Stepwise mutation of a minibinder against a Hoeflea glyoxalase-like domain-containing protein

Target sequence: MHKSRLSSIVIDCHTDHIEQAAGFWSQLLGQPAHTDDDGHRATILAGDKSVALVIEAVRDEARIHFDIETNNLAAEIHRIENFGGRKVSVVDHTVVMEAPTGHRFRLTGPSSHVLPSGGNVWGDE

Starting minibinder, 69 residues: SLAGETPEEFEERLEREYEQVKEMAERAPNPEEFVLATIAILAIFGKGDFAERLAERLVRLYRELRARR

Structure prediction before any mutation:
Amino acid sequence: MHKSRLSSIVIDCHTDHIEQAAGFWSQLLGQPAHTDDDGHRATILAGDKSVALVIEAVRDEARIHFDIETNNLAAEIHRIENFGGRKVSVVDHTVVMEAPTGHRFRLTGPSSHVLPSGGNVWGDE
Amino acid sequence: SLAGETPEEFEERLEREYEQVKEMAERAPNPEEFVLATIAILAIFGKGDFAERLAERLVRLYRELRARR
Repeated sequence: MHKSRLSSIVIDCHTDHIEQAAGFWSQLLGQPAHTDDDGHRATILAGDKSVALVIEAVRDEARIHFDIETNNLAAEIHRIENFGGRKVSVVDHTVVMEAPTGHRFRLTGPSSHVLPSGGNVWGDE
Repeated sequence: SLAGETPEEFEERLEREYEQVKEMAERAPNPEEFVLATIAILAIFGKGDFAERLAERLVRLYRELRARR
């Protein structure tokens, strides 16, 4: 058995200055943004804190995508591959997957092995 | 709305933010998808009348973009 959930909607911004982008989304949504120490990533939480909007500085094309959090990366990769996803790369313990539609998303593992009560349970728990 | 904001200031802010989103969509690789994603982001993360009013404006923009395809 393993669990997964949508954890983030991710906005990749082709910019060196994520504070301007984070400020825009913060103002648009009426929610505070919290920028990481290195200035490359900012986070806005949903009101119930179940999902985050993540603003990231990128060097390639701007896009919107999402993260799925799982307590077992290997199991979730295998599950997704069984219905047509593929693993593209691994970056800093984050796995980039590609859907059969050509859309990329990320799988992340939590630092703890406990997920919130929301989300999906897979396999023969 | 923001504390102390008049109805006129609310409408001015709404128009300003709508124009920013529209400008960003025009620069996006797929404007239709950007507008749709922004509507979804407003639905999930936005609060109050401002987010609702802005999403309504963006739904109209989305329909206009689709009609041009």

The site on this glyoxalase-like protein was largely hydrophobic. It comprised helical residues Phe24, Trp25, Leu28 and Leu29, strand residues including Ile9, Ile11, Leu53, Ile64, Phe66 and His103, and adjoining loops. All structures and binding effects described here came from computational prediction, not from experiment. Each step mutated the baseline, meaning the best design up to that point. The first baseline was the starting binder, which could not be placed reliably on the target.

With binder Gln20 to Phe in helix 1 and Ile41 to Tyr in helix 2, the predicted complex seemed more loosely bound. Neither design had a dependable pose, so contacts offered no explanation.

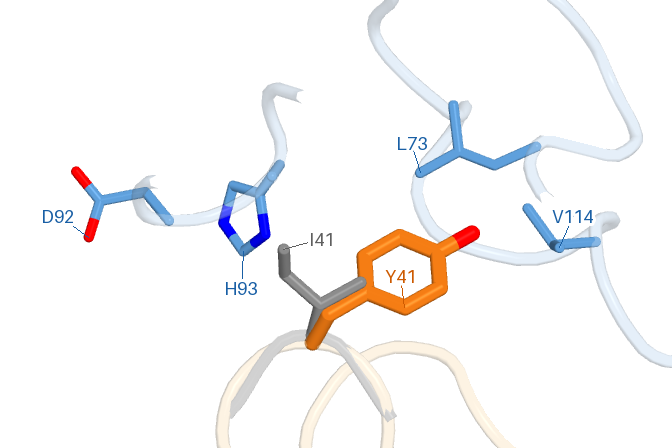
Ile41 to Tyr, with the old binder laid onto the new pose, showing the old side chain in gray, the new one in orange and target Leu73, Asp92, His93 and Val114 in blue. In every panel, a dashed line is a polar contact in that particular model; the text follows the consensus of the predictions, so the two can differ.

For Gln20 to Phe alone, predicted binding deteriorated relative to the baseline. Placement remained uncertain, but this mutation was evidently unfavorable even without Tyr41.

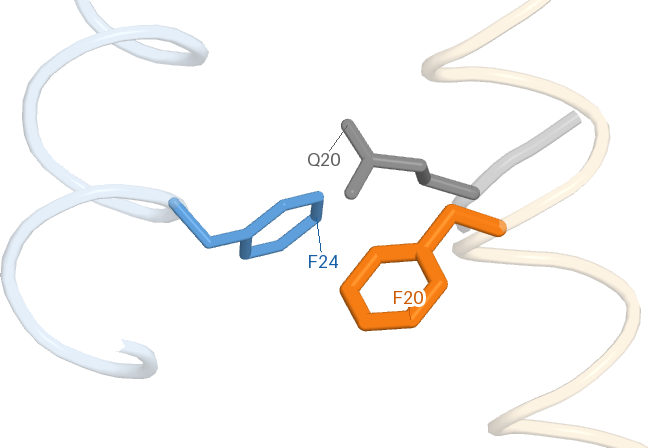
Gln20 to Phe, with target Phe24.

The variant combining Glu17 to Val and Ile44 to Asp was predicted to bind more weakly than the baseline. It also lacked a reliable pose, and the two effects could not be separated.

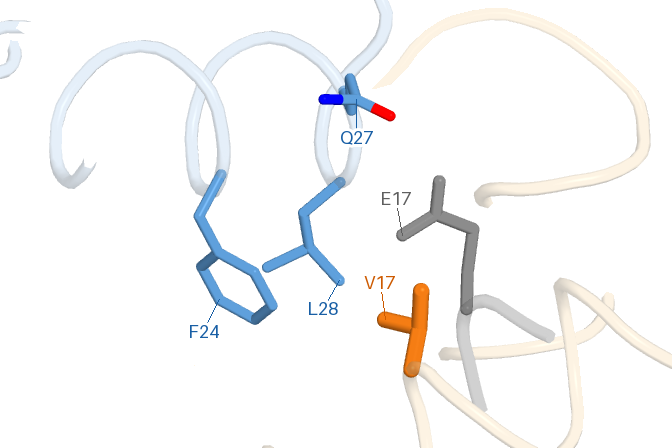
Glu17 to Val, with target Phe24, Gln27 and Leu28.

With Asn30 to Asp in a binder loop and Glu33 to Trp in helix 2, the modelled complex seemed more tightly bound. A credible pose emerged, in which Asp30 hydrogen-bonded to target His103, while Trp33 lay against target Phe66 and His103 and hydrogen-bonded to the backbone of Ile64. Tryptophan offers both a broad ring and an NH donor, which probably suited these strands, although the step isolated neither mutation. Both were carried forward.

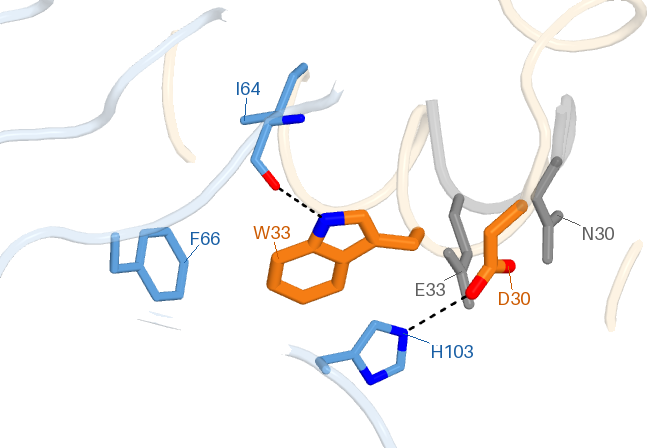
Glu33 to Trp and Asn30 to Asp, with target Ile64, Phe66 and His103.

For Phe45 to Leu in helix 2, computed binding fell below that of the new baseline. Phe45 had nestled among target Leu29, Ile44, Leu45, Ala46, Val51, Ala52 and Leu53, with its backbone hydrogen-bonded to Gln31. The pose became uncertain with leucine, suggesting that a smaller, branched side chain filled this pocket less well.

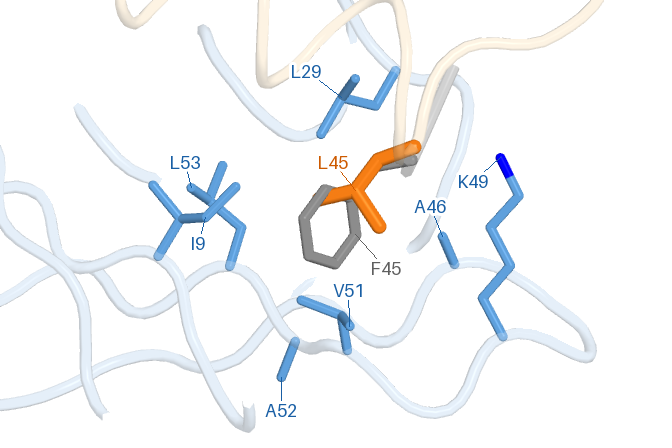
Phe45 to Leu, with target Ile9, Leu29, Ala46, Val51, Ala52 and Leu53.

The variant carrying Ile41 to Lys and Phe45 to Ile was predicted to bind far more weakly than the baseline. Ile41 had contacted target Ile9, Ile11, Trp25, Leu29 and Leu53. Burying a charge there, removing the ring at position 45, or both could explain why the binder no longer had a defined placement.

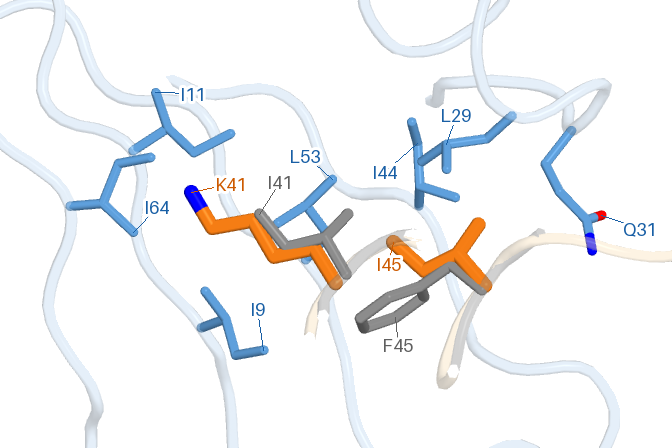
Phe45 to Ile and Ile41 to Lys, laid onto the earlier pose, with target Ile9, Ile11, Leu29, Ile44 and Leu53.

With Asp30 to Leu and, in helix 3, Leu54 to Met, the modelled complex seemed much more loosely bound. Asp30 had bonded to target His103 and Leu54 had rested on target Leu28, whereas the variant could not be positioned with confidence. A leucine side chain cannot form that hydrogen bond, but Met54 may also have contributed.

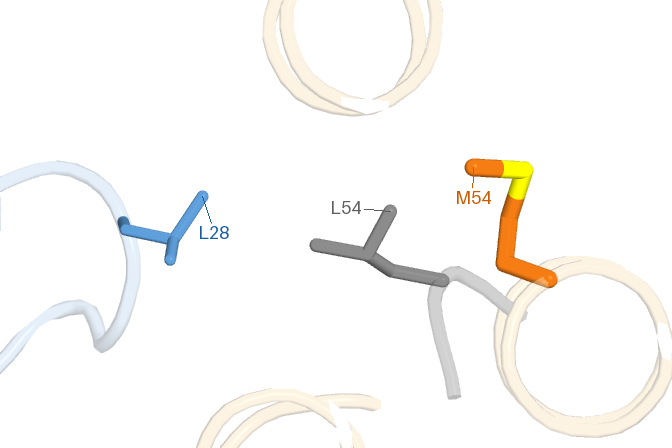
Leu54 to Met, laid onto the earlier pose, with target Leu28.

For Glu17 to Asn in helix 1, predicted binding improved on the baseline. Both side chains touched target Leu28, and binder Lys47 lost its packing against target Gln31, so the contacts did not explain the gain. A neutral amide may simply have been easier to accommodate beside leucine than a charge. Asn17 was retained.

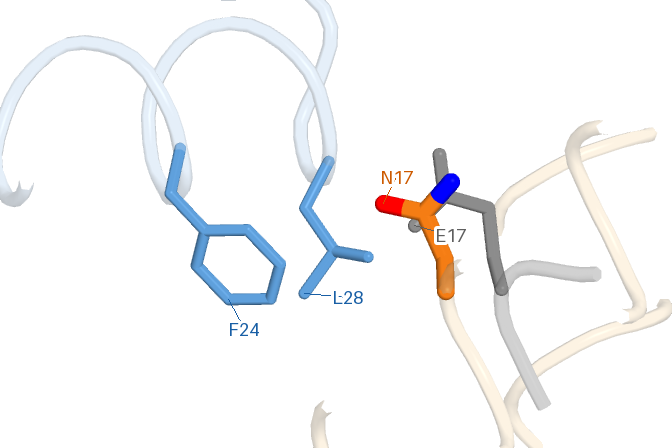
Glu17 to Asn, with target Phe24 and Leu28.

The Thr38 to Val variant, altered in helix 2, was computed to bind more weakly than the baseline. Either residue contacted target Trp25, but binder Met24 lost its contact with that ring, while Lys47 regained target Gln31. Since valine resembles threonine in shape, the missing hydroxyl or a small packing shift may have been responsible.

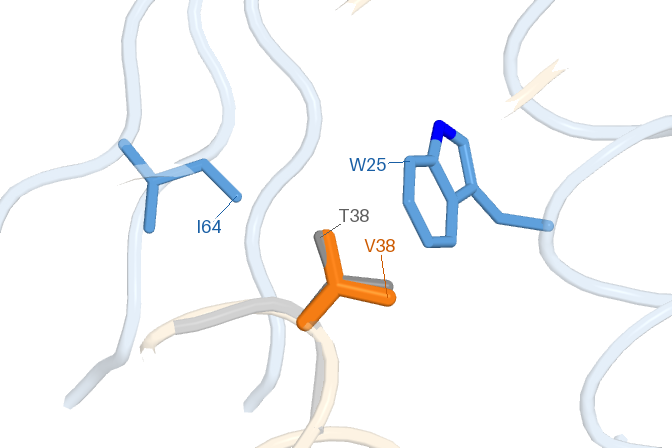
Thr38 to Val, with target Trp25 and Ile64.

With Pro29 to Asn in the loop before helix 2, the predicted complex seemed more tightly bound. Proline had touched only target Glu61. Asparagine kept that contact, reached Arg63 and formed a backbone-to-backbone hydrogen bond with target Ala62, against which binder Ala28 now also settled. Replacing proline frees the backbone and supplies an NH, either of which could have allowed this pairing. Asn29 joined the baseline.

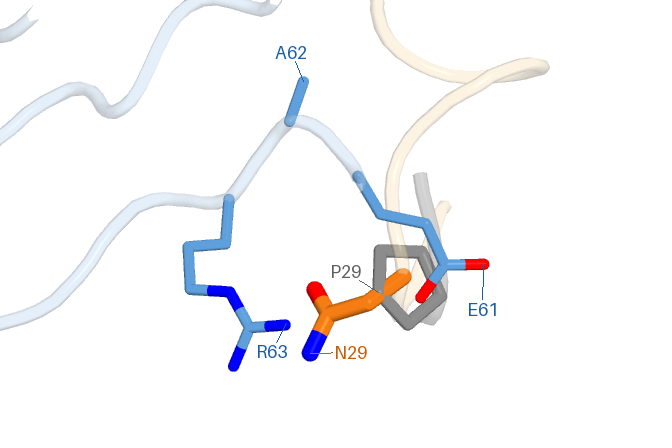
Pro29 to Asn, with target Glu61, Ala62 and Arg63.

For Ile41 to Met, predicted binding deteriorated sharply. Methionine kept target Ile9, Ile11 and Leu53 but exchanged Leu29 and Ile64 for Trp25. Elsewhere, binder Val21 shifted from target Phe24 to Leu28, and Ala28 and Asn29 lost their hold on target Ala62. New contacts from binder Phe34 and Leu42 did not compensate, suggesting that the longer, unbranched side chain had changed how the binder was seated.

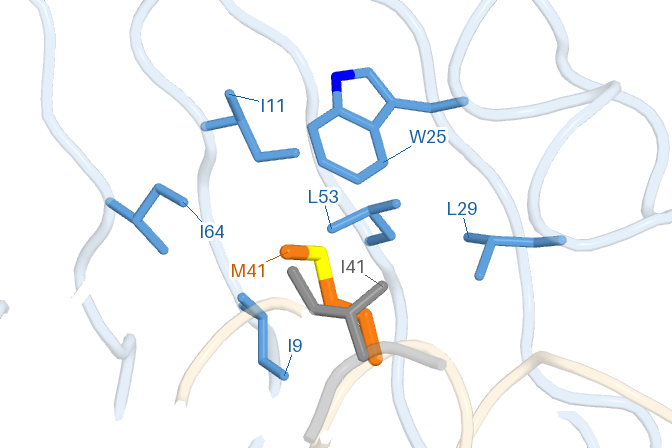
Ile41 to Met, with target Ile9, Ile11, Trp25, Leu29, Leu53 and Ile64.

The variant with Asn17 to His and Asp30 to Ala was expected to bind far more weakly than the baseline. His17 still touched target Leu28, but Ala30 made no stable contact in place of the bond to His103. Binder Ala28 and Asn29 also lost contacts with the target's Glu61 and Ala62 segment, while Ile41 and Lys47 gained packing elsewhere. This pointed to a loosened loop, without excluding an effect of His17.

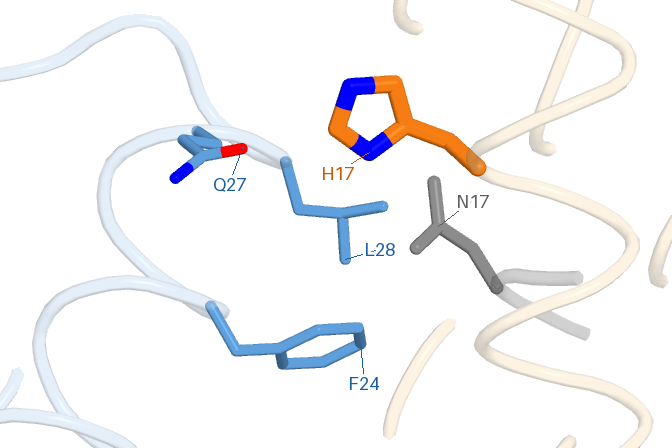
Asn17 to His, with target Phe24, Gln27 and Leu28.

With Phe45 to Lys, the modelled complex seemed far more loosely bound. Lysine kept contacts with target Leu29, Gln31 and Ala52 and hydrogen-bonded to the backbones of Leu45, Ala46, Asp48 and Val51, but gave up packing against Ala46, Val51 and Leu53. The new bonds apparently could not repay the loss of the ring and the cost of burying a charge.

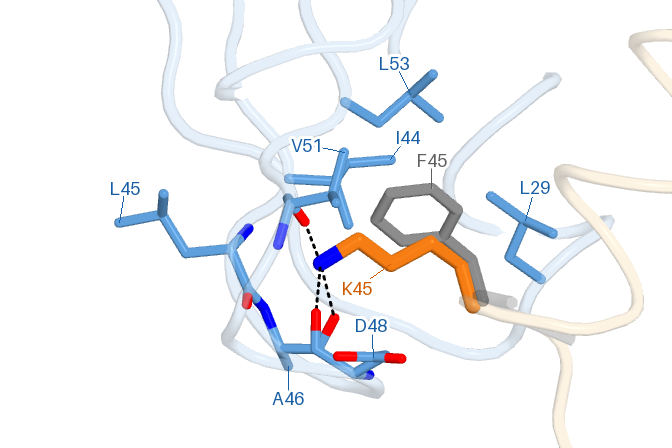
Phe45 to Lys, with target Leu29, Leu45, Ala46, Asp48, Val51 and Leu53.

For Trp33 to Glu, a reversion to the starting residue, computed binding dropped far below the baseline. Glutamate only grazed target His103 and lost Phe66 and the bond to Ile64. The binder's neighboring loop released target Ala62 and Arg63, although new contacts formed at Trp25 and Leu28. Because Asp30 remained, this step showed that Trp33 mattered to the prediction in its own right.

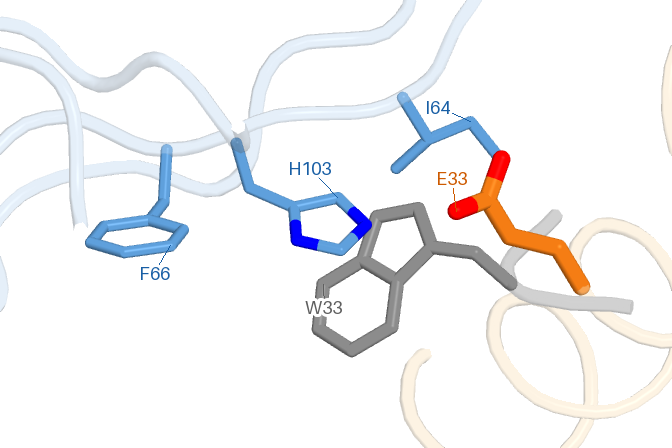
Trp33 to Glu, with target Ile64, Phe66 and His103.

The variant pairing Thr38 to Tyr with Gly46 to Ile was predicted to bind much more weakly than the baseline. Thr38 had lain against target Trp25 and loop residue Gly46 had just brushed target Leu29, but the variant had no trustworthy pose. Added bulk at either position may have crowded the interface, or the loop may have needed glycine's flexibility.

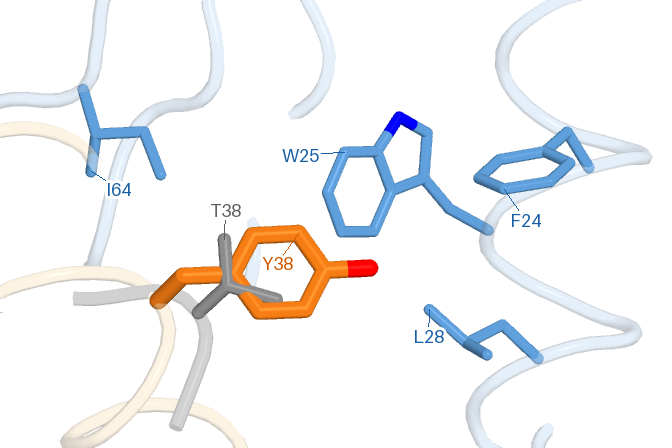
Thr38 to Tyr, with target Phe24, Trp25, Leu28 and Ile64.

With Ile41 to Arg, the predicted complex seemed far more loosely bound. Isoleucine had fitted among target Ile9, Ile11, Leu29, Leu53 and Ile64, and with arginine the placement became uncertain. A long, charged side chain was probably incompatible with these nonpolar surroundings.

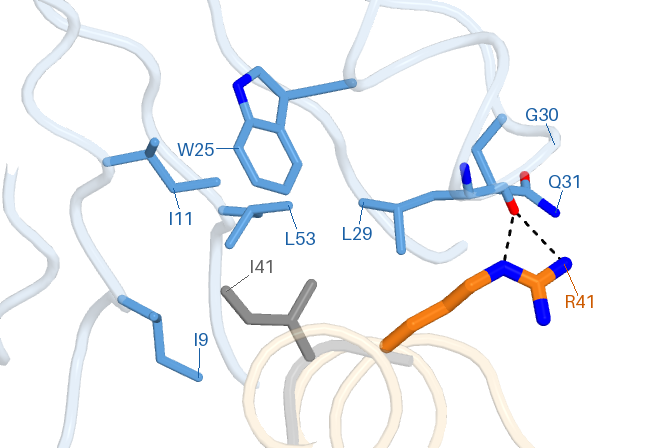
Ile41 to Arg, with target Ile9, Ile11, Trp25, Leu29 and Leu53.

The best design overall carried Glu17 to Asn, Pro29 to Asn, Asn30 to Asp and Glu33 to Trp. It was predicted to bind far better than the start, through a confidently modelled interface.

Final sequence: SLAGETPEEFEERLERNYEQVKEMAERANDPEWFVLATIAILAIFGKGDFAERLAERLVRLYRELRARR

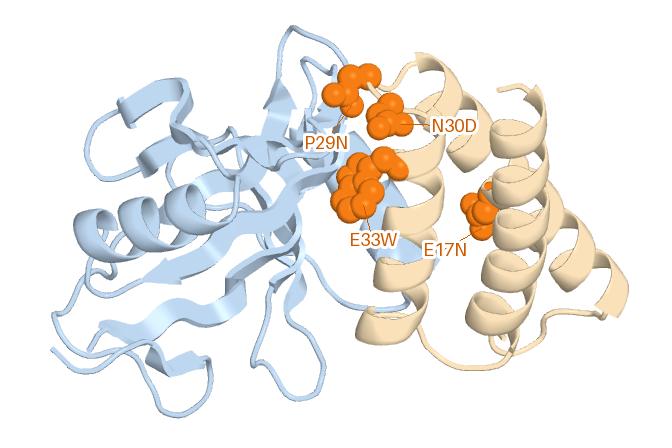
The final complex, with the target in pale blue, the binder in pale orange and side chains that differ from the start as orange spheres.

Taken together, the predictions favored a binder anchored through helix 2. They preferred branched, nonpolar Ile41 against target Ile9, Ile11 and Leu53, aromatic Phe45 between target Leu29 and Val51, and Trp33 against target Phe66 and His103 with a hydrogen bond to Ile64. In the preceding binder loop, they favored Asn29 pairing its backbone with target Ala62 and, on evidence from paired mutations only, Asp30 bonding to target His103. Small, neutral polar residues, Asn17 and Thr38, suited the positions facing target Leu28 and Trp25. The predictions argued against charge at binder positions 41 and 45, glutamate at 33 and, less certainly, added bulk at 38 and 46. Even Met41 and Leu45 were disfavored, suggesting that this site rewarded side chains of matching shape over hydrophobicity alone.